Shaping a minibinder against a DUF4352 domain-containing protein

The binder covers a surface made of a long loop and neighboring strands, with helices at its edge, on a DUF4352 domain-containing protein from a Chlorobiaceae bacterium. All structures and outcomes here are computed predictions, with nothing measured in a laboratory.

Target sequence: MNVNAYAAPTVRVIEQNIPSGGHIKSFVYTPYEKACYEEAFQADAEGESQAVKAARISSVPKGGIVTINFETKKTGIVETESWIYVVTDDSGKELYRRQGLPSIASPGGKDGLYNFDALLIPVKLPDSFRINIISRSHNAQNVYQVSSGHSAVAIL

Starting binder, 75 residues: GAKELKKELDSLLREFTEVKAKGKFSEEQVILVERAIELIKELRKDMTLLQYIYAKLRIGQLQGIVNYLKEEAKK

Here is the predicted structure of the unmutated complex.
Amino acid sequence: MNVNAYAAPTVRVIEQNIPSGGHIKSFVYTPYEKACYEEAFQADAEGESQAVKAARISSVPKGGIVTINFETKKTGIVETESWIYVVTDDSGKELYRRQGLPSIASPGGKDGLYNFDALLIPVKLPDSFRINIISRSHNAQNVYQVSSGHSAVAIL
Amino acid sequence: GAKELKKELDSLLREFTEVKAKGKFSEEQVILVERAIELIKELRKDMTLLQYIYAKLRIGQLQGIVNYLKEEAKK
């Protein structure tokens, strides 16, 4: 299964203005088909029944998954709840929108607290799109361009 | 499905509650324990926002945090 072997997604930072300390450390997009393969592979590796495997695959959102990892300063403040995710096509047409979910900062190792959020996109996306992360608390946004290509995946 | 996710969340809530009762923690660690308990309750309460993949990711993180706190409590 290598439908994604030749066209890994690329991510380009257009804006990064949210002042959340350590900024976003990684922004990873997993397309629908790759996420389906990963769930199927994990189900097989765990020896799960075909019914469980099918249920795991059916849980994969049609637009894929964005995983965002970031450092944060210690405190009880939960940055992701102040965020709004807006997914658009290249013309700026809104395709999907969702508020950030509750999260928790965990000990991340040497100097900071690690946090993450995951955006599960329930609608099929075009090959090229943008994701805006809007922080209501900072009145600022990050903007990422995501596209299919023949280049290696870029890590932010 | 949802029943398994709720069972995992309930188990985590018990683990964090026990760790909180037994551990002598720094101020930062107390904040972490209290936030974890709050987050588990938020996730449990609003299952319409929980999706299998997201919930498993967050449960995995919470399990790592409680294991960290259990090890800290041994110091």

Each mutant is built on the working design, the best binder so far. Residues belong to the binder unless labeled as the target's.

The first mutant is p.Arg35Asn/p.Tyr52Glu/p.Tyr54Met/p.Arg58Met. In helix 2, Arg35 pairs with target Glu81; in helix 3, Tyr52 touches target Arg56, while Tyr54 and Arg58 hydrogen-bond to the target backbone. If tested, it is expected to fall far behind the starting design. No reliable pose emerges, perhaps because so many contacts change together.

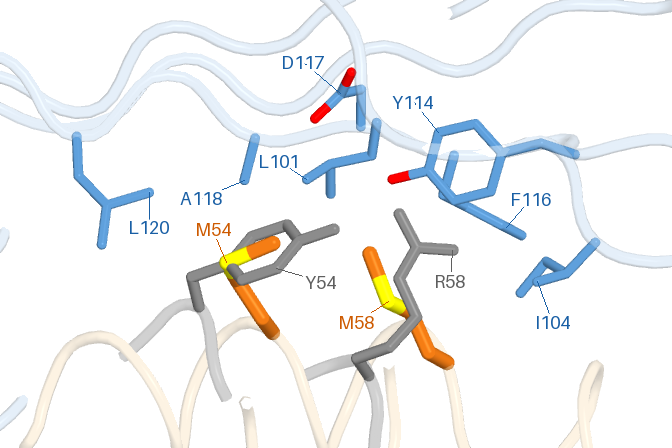
p.Tyr54Met/p.Arg58Met near target Leu101 and Phe116, with old side chains gray, new ones orange and target residues blue. The close-ups each come from a single predicted structure, whose polar contacts are dashed; only those that persist from model to model count as bonds in the text.

In p.Lys56Arg/p.Leu57Lys, both in helix 3, Lys56 has no steady partner and Leu57 rests on target Phe116. With this pair, the target is predicted to be held more tightly, and both mutations are kept. Lys57 still lies on that ring and Arg56 remains free, so contacts leave the gain unexplained.

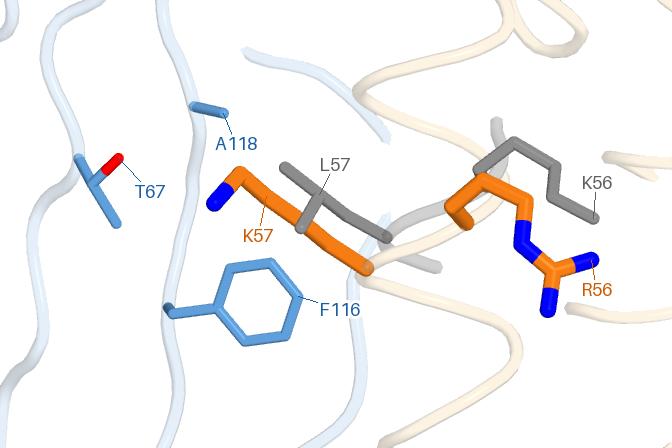
p.Lys56Arg/p.Leu57Lys near target Phe116 and Ala118.

Next, p.Arg35Gly/p.Gln61Ile replaces the partner of target Glu81 and a glutamine that hydrogen-bonds to target Ile104 and Ser106. Its modeled binding falls far short of the working design's, with no dependable pose. Glycine may loosen the helix, and isoleucine's side chain cannot form hydrogen bonds.

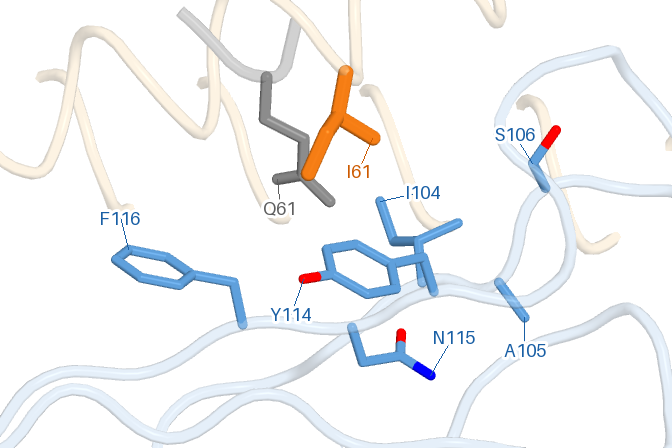
p.Gln61Ile near target Ile104, Ser106 and Phe116.

With p.Leu39Ala/p.Ile53Val, two hydrophobic residues shrink: Leu39 covers target Pro102 through Ile104, and Ile53 meets target Glu39, Val60 and Ile65. This yields a binder predicted to grip far less firmly. Ala39 only grazes target Ile104 and Val53 moves to target Gln42, suggesting that the shorter chains leave their patches poorly filled.

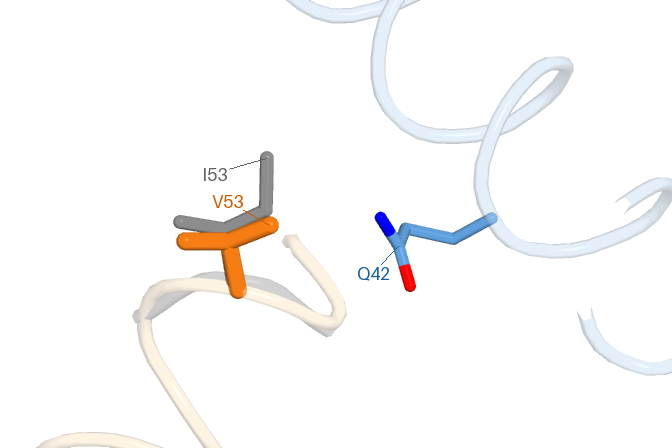
p.Ile53Val near target Gln42, with the old binder overlaid on the new pose.

In p.Lys20Phe/p.Tyr54Arg/p.Lys57His/p.Arg58Met, Lys20 has no target partner, Tyr54 touches target Leu101 and Pro102, and the other two lie on target Phe116. Computed affinity turns out lower. The pose shifts, and Arg54 retains the backbone hydrogen bond to target Pro102. Met58 loses the arginine's bonds to target Asn115 and Phe116, a plausible part of the cost.

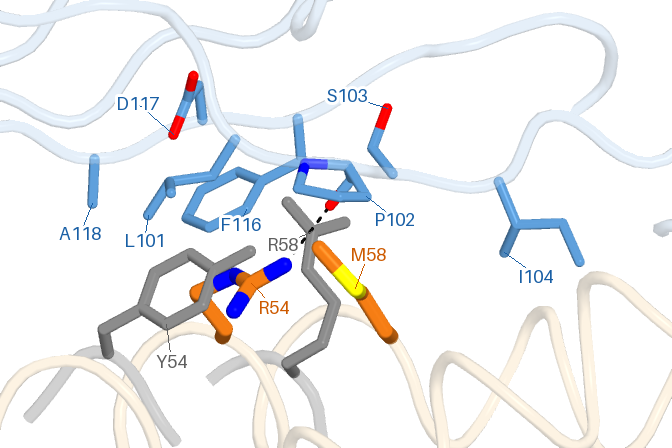
p.Tyr54Arg/p.Arg58Met near target Pro102 and Phe116.

The pair p.Tyr54His/p.Leu62Tyr alters residues resting on target Leu101 and Ile104, respectively. If tested, it is predicted to trail the working design by a wide margin. His54 leaves the loop for target Ile65, Thr67 and Ala118, while Tyr62 keeps the leucine's partner. Arg35 also loses its bond to target Ser103, so the hold on the loop may suffer.

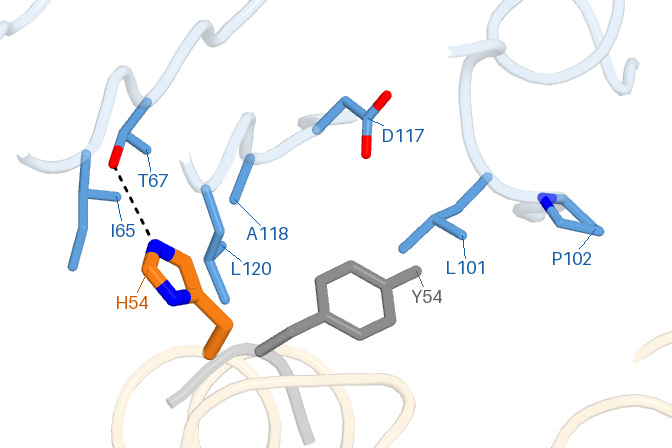
p.Tyr54His near target Ile65, Thr67 and Ala118.

Mutant p.Leu49Phe/p.Tyr52Ser/p.Leu62Phe/p.Tyr68His spans the interface, replacing residues that touch target Leu101, Arg56, Ile104 and Pro107, in that order. Should it be adopted, the target is expected to be held much more weakly. Phe49 loses contact, Ser52 bonds to target Glu39, and the others keep their partners. The bulkier rings at 49 and 62 may fit poorly.

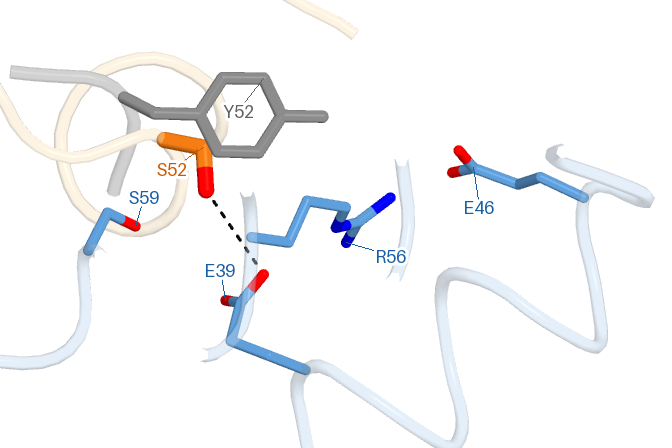
p.Tyr52Ser near target Glu39 and Arg56.

In p.Leu49Phe/p.Arg58Tyr, Leu49 sits on target Leu101 and Pro102, and Arg58 bonds to target Asn115 and Phe116. Predicted binding greatly underperforms the working design's. No convincing pose is found, though a rigid tyrosine seems unlikely to reproduce arginine's hydrogen bonds.

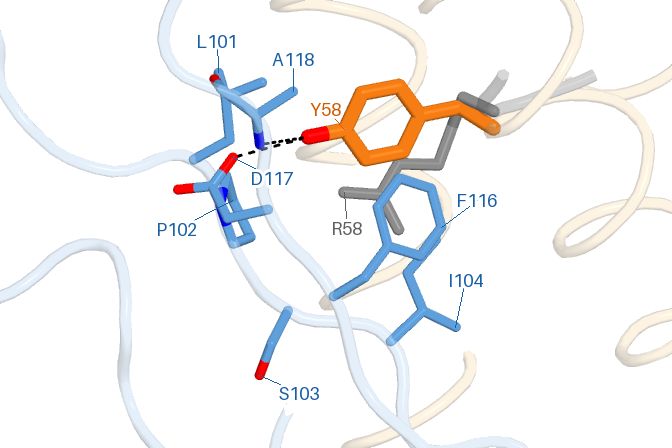
p.Arg58Tyr near target Ser103, Phe116 and Asp117.

Next comes p.Glu8Lys/p.Tyr52Pro. Glu8, in helix 1, has no lasting contact, while Tyr52 leans on and hydrogen-bonds to target Arg56. The resulting binder is predicted to grip more firmly and becomes the working design. Neither new residue steadily touches the target, but Gln51 gains a bond to the backbone of target Ser59. Proline may suit the start of helix 3, or lysine may complement the target's acidic edge.

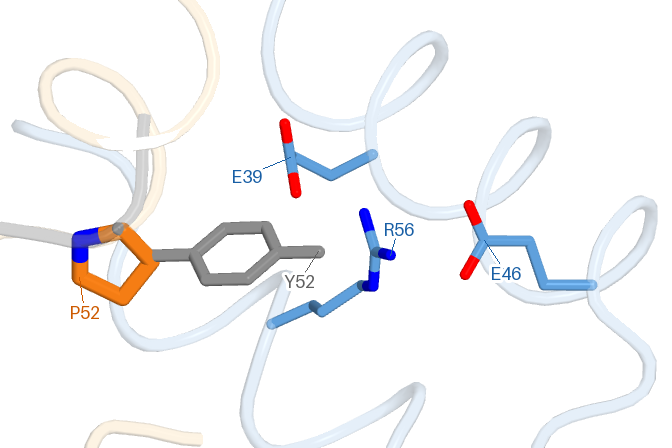
p.Tyr52Pro near target Glu39, Glu46 and Arg56.

Both mutations in p.Gln61His/p.Leu62Asn face target Ile104, where Gln61 bonds to the backbone and Leu62 supplies nonpolar contact. Modeled affinity comes out lower. His61 preserves the bond and adds contacts with target Ser106 and Tyr114, whereas Asn62 hardly reaches the isoleucine. Lost hydrophobic cover may contribute.

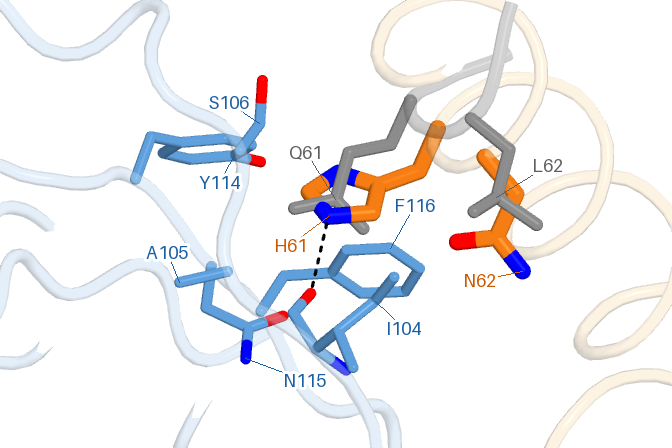
p.Gln61His/p.Leu62Asn near target Ile104, Ser106 and Tyr114.

With p.Gln51Glu/p.Arg58His, the outgoing residues bond to the backbone of target Ser59 and Phe116, respectively. If tested, this mutant is expected to land far behind the working design. Glu51 still touches target Leu120 and His58 target Phe116, but both bonds vanish, probably because glutamate lacks a donor and histidine lacks the reach.

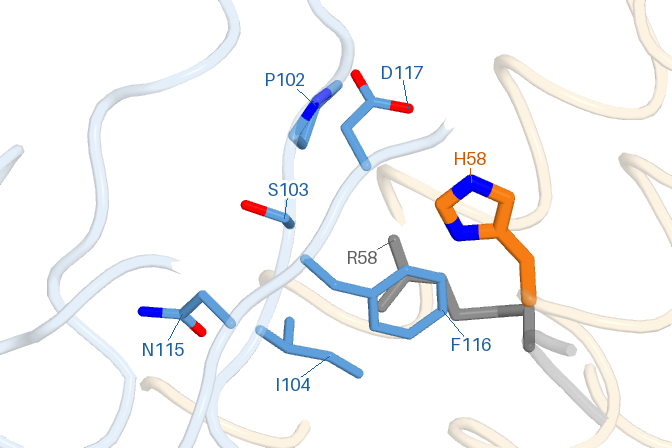
p.Arg58His near target Asn115, Phe116 and Asp117.

Mutant p.Lys8Glu/p.Leu49Arg/p.Arg56Lys/p.Lys57Leu restores three starting residues and replaces the leucine on target Leu101 and Pro102. Beforehand, Lys8 is free, Arg56 now pairs with target Glu39, and Lys57 touches target Phe116. Should it be adopted, the predicted hold is weaker. Leu57 keeps its contact, but Arg49 has none and Lys56 loses the salt bridge while staying near target Arg56, which may leave repulsion uncompensated.

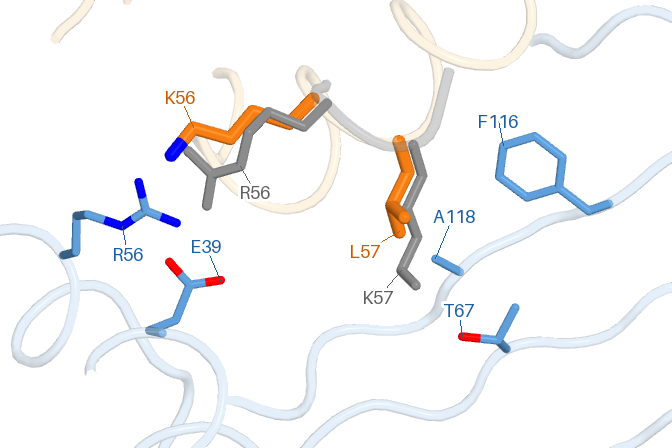
p.Arg56Lys/p.Lys57Leu near target Glu39, Arg56 and Phe116.

In p.Tyr54Phe/p.Ile65Asn, Tyr54 bonds to the backbone of target Pro102, and Ile65 lies against target Ile104 and Ser106. Computed binding falls far below the working design's. Lacking the hydroxyl, Phe54 moves onto the target's strands, while Asn65 bonds to target Ala105 and Ser106. These new contacts apparently cannot replace the original fit against the loop.

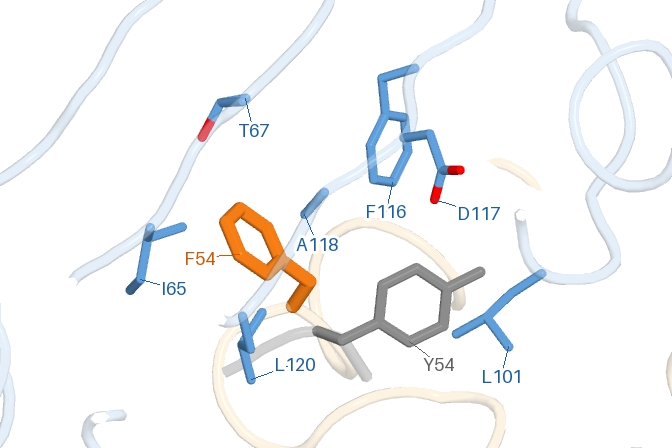
p.Tyr54Phe near target Leu101, Phe116 and Leu120.

The exchange p.Arg58Gln/p.Gln61Arg involves the residues bonded to the backbone of target Phe116 and Ile104. It yields a much looser predicted grip. Arg61 bonds to target Ile104 and Tyr114, but Gln58 merely touches target Phe116, and helix 2 rearranges its contacts. An arginine one turn away seems no substitute for one at 58.

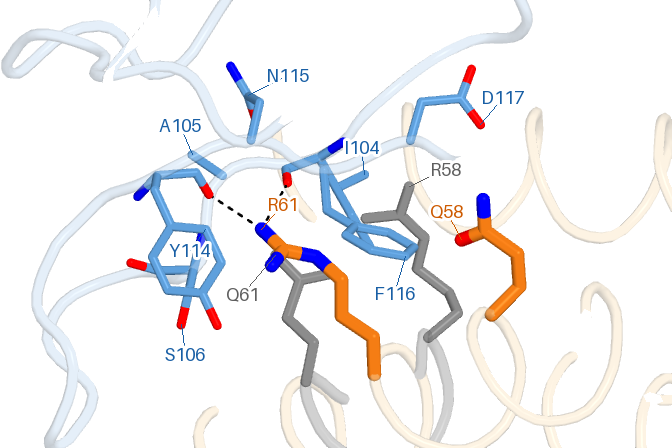
p.Arg58Gln/p.Gln61Arg near target Ile104, Tyr114 and Phe116.

Mutant p.Arg35Lys/p.Leu39Tyr/p.Glu42Gln/p.Met47Ile reworks helix 2. Arg35 pairs with target Glu81, Glu42 sits near that same acid, Leu39 covers the loop, and Met47 has no partner. Predicted affinity turns out higher, and all four mutations are carried forward. Tyr39 rests on target Ser103 and Ile104, Lys35 only brushes the surface, and Gln42 and Ile47 make no steady contact. Elsewhere, Leu49 leaves the loop and Lys8 pairs with target Glu46. Relief of charge repulsion at 42 may help, though no mutation is isolated.

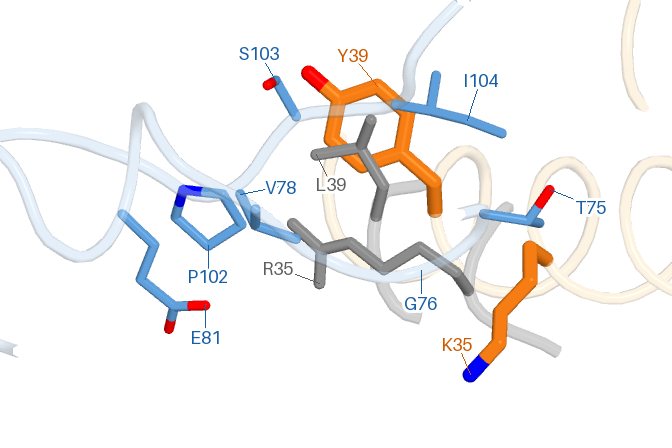
p.Arg35Lys/p.Leu39Tyr near target Glu81, Ser103 and Ile104.

In p.Tyr39Ile/p.Leu50Asp/p.Gln51His/p.Lys57Asp, Tyr39 covers the loop, Leu50 grazes target Leu101, Gln51 touches target Leu120, and Lys57 spans target Ile65, Phe116 and Ala118. If tested, it is expected to finish far behind the working design. Ile39 still covers the loop, but Asp50 and His51 make little or no contact, and Asp57 reaches only target Phe116. Short, charged aspartates probably suit this nonpolar surface poorly.

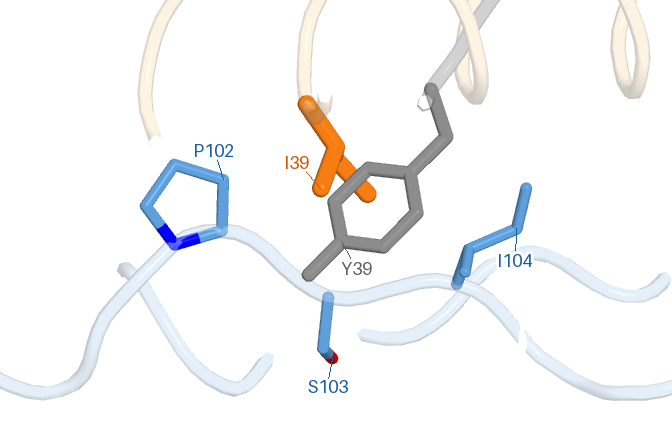
p.Tyr39Ile near target Pro102, Ser103 and Ile104.

With p.Lys57Gln/p.Leu62Met, that same lysine changes alongside a leucine that now only skims target Ile104. The target is predicted to be held about equally tightly, so the working design stays. Gln57 keeps only target Phe116, while Met62 settles against target Ile104. Both may be tolerated, or their effects may cancel.

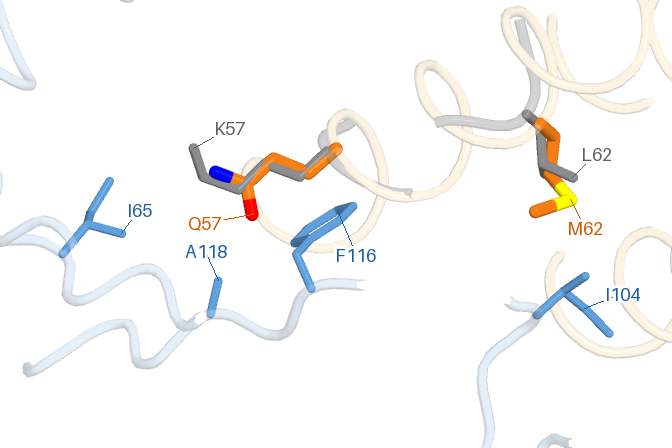
p.Lys57Gln/p.Leu62Met near target Ile104 and Phe116.

In p.Leu50Val/p.Gln51Gly/p.Tyr54Asn/p.Arg58Val, the first three positions lie by target Leu101 or Leu120, while Arg58 bonds to target Asn115 and Phe116 and pairs with target Asp117. Modeled binding greatly underperforms the working design's, and no trustworthy pose remains. The smaller side chains probably strip away both packing and polar anchoring.

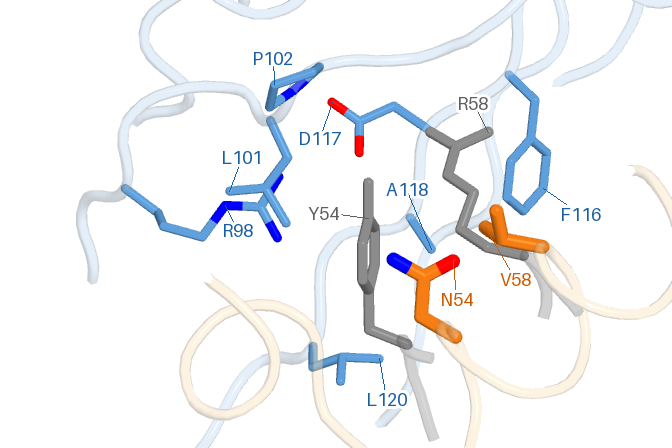
p.Tyr54Asn/p.Arg58Val near target Leu101, Phe116 and Asp117.

The best design overall, predicted to bind far better than the start, carries p.Glu8Lys/p.Arg35Lys/p.Leu39Tyr/p.Glu42Gln/p.Met47Ile/p.Tyr52Pro/p.Lys56Arg/p.Leu57Lys.

Final sequence: GAKELKKKLDSLLREFTEVKAKGKFSEEQVILVEKAIEYIKQLRKDITLLQPIYARKRIGQLQGIVNYLKEEAKK

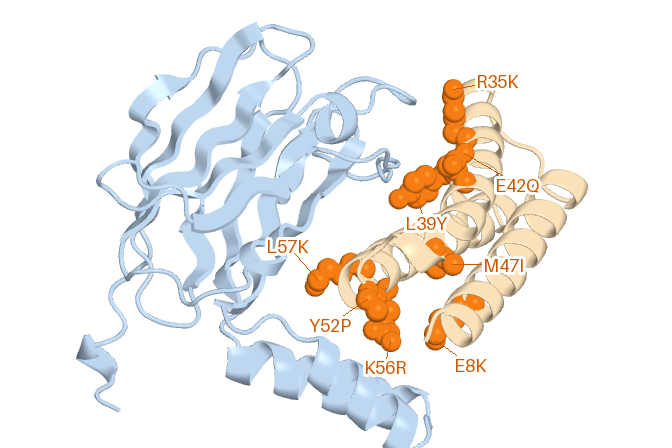
The final complex, with the target pale blue, the binder pale orange and side chains that differ from the start as orange spheres.

The predictions favor an interface centered on helix 3: Tyr54 against target Leu101, Arg58 reaching target Asn115 through Asp117, and Gln61 donating a hydrogen bond to the backbone of target Ile104. Around these, they favor substantial hydrophobic side chains at 32, 39, 62, 65 and 68 along the target loop, isoleucine at 53, and a long side chain at 57 over target Phe116. At the rim, the preferred combination has Lys8 and Arg56 facing target Glu46 and Glu39, a neutral residue at 42 and proline at 52.

The predictions disfavor replacing Tyr54, Arg58 or Gln61, shrinking 39 and 53, placing aromatic rings at 49 or 62, and putting aspartate at 50 or 57. Because every mutant combines mutations, each single-position preference remains an inference.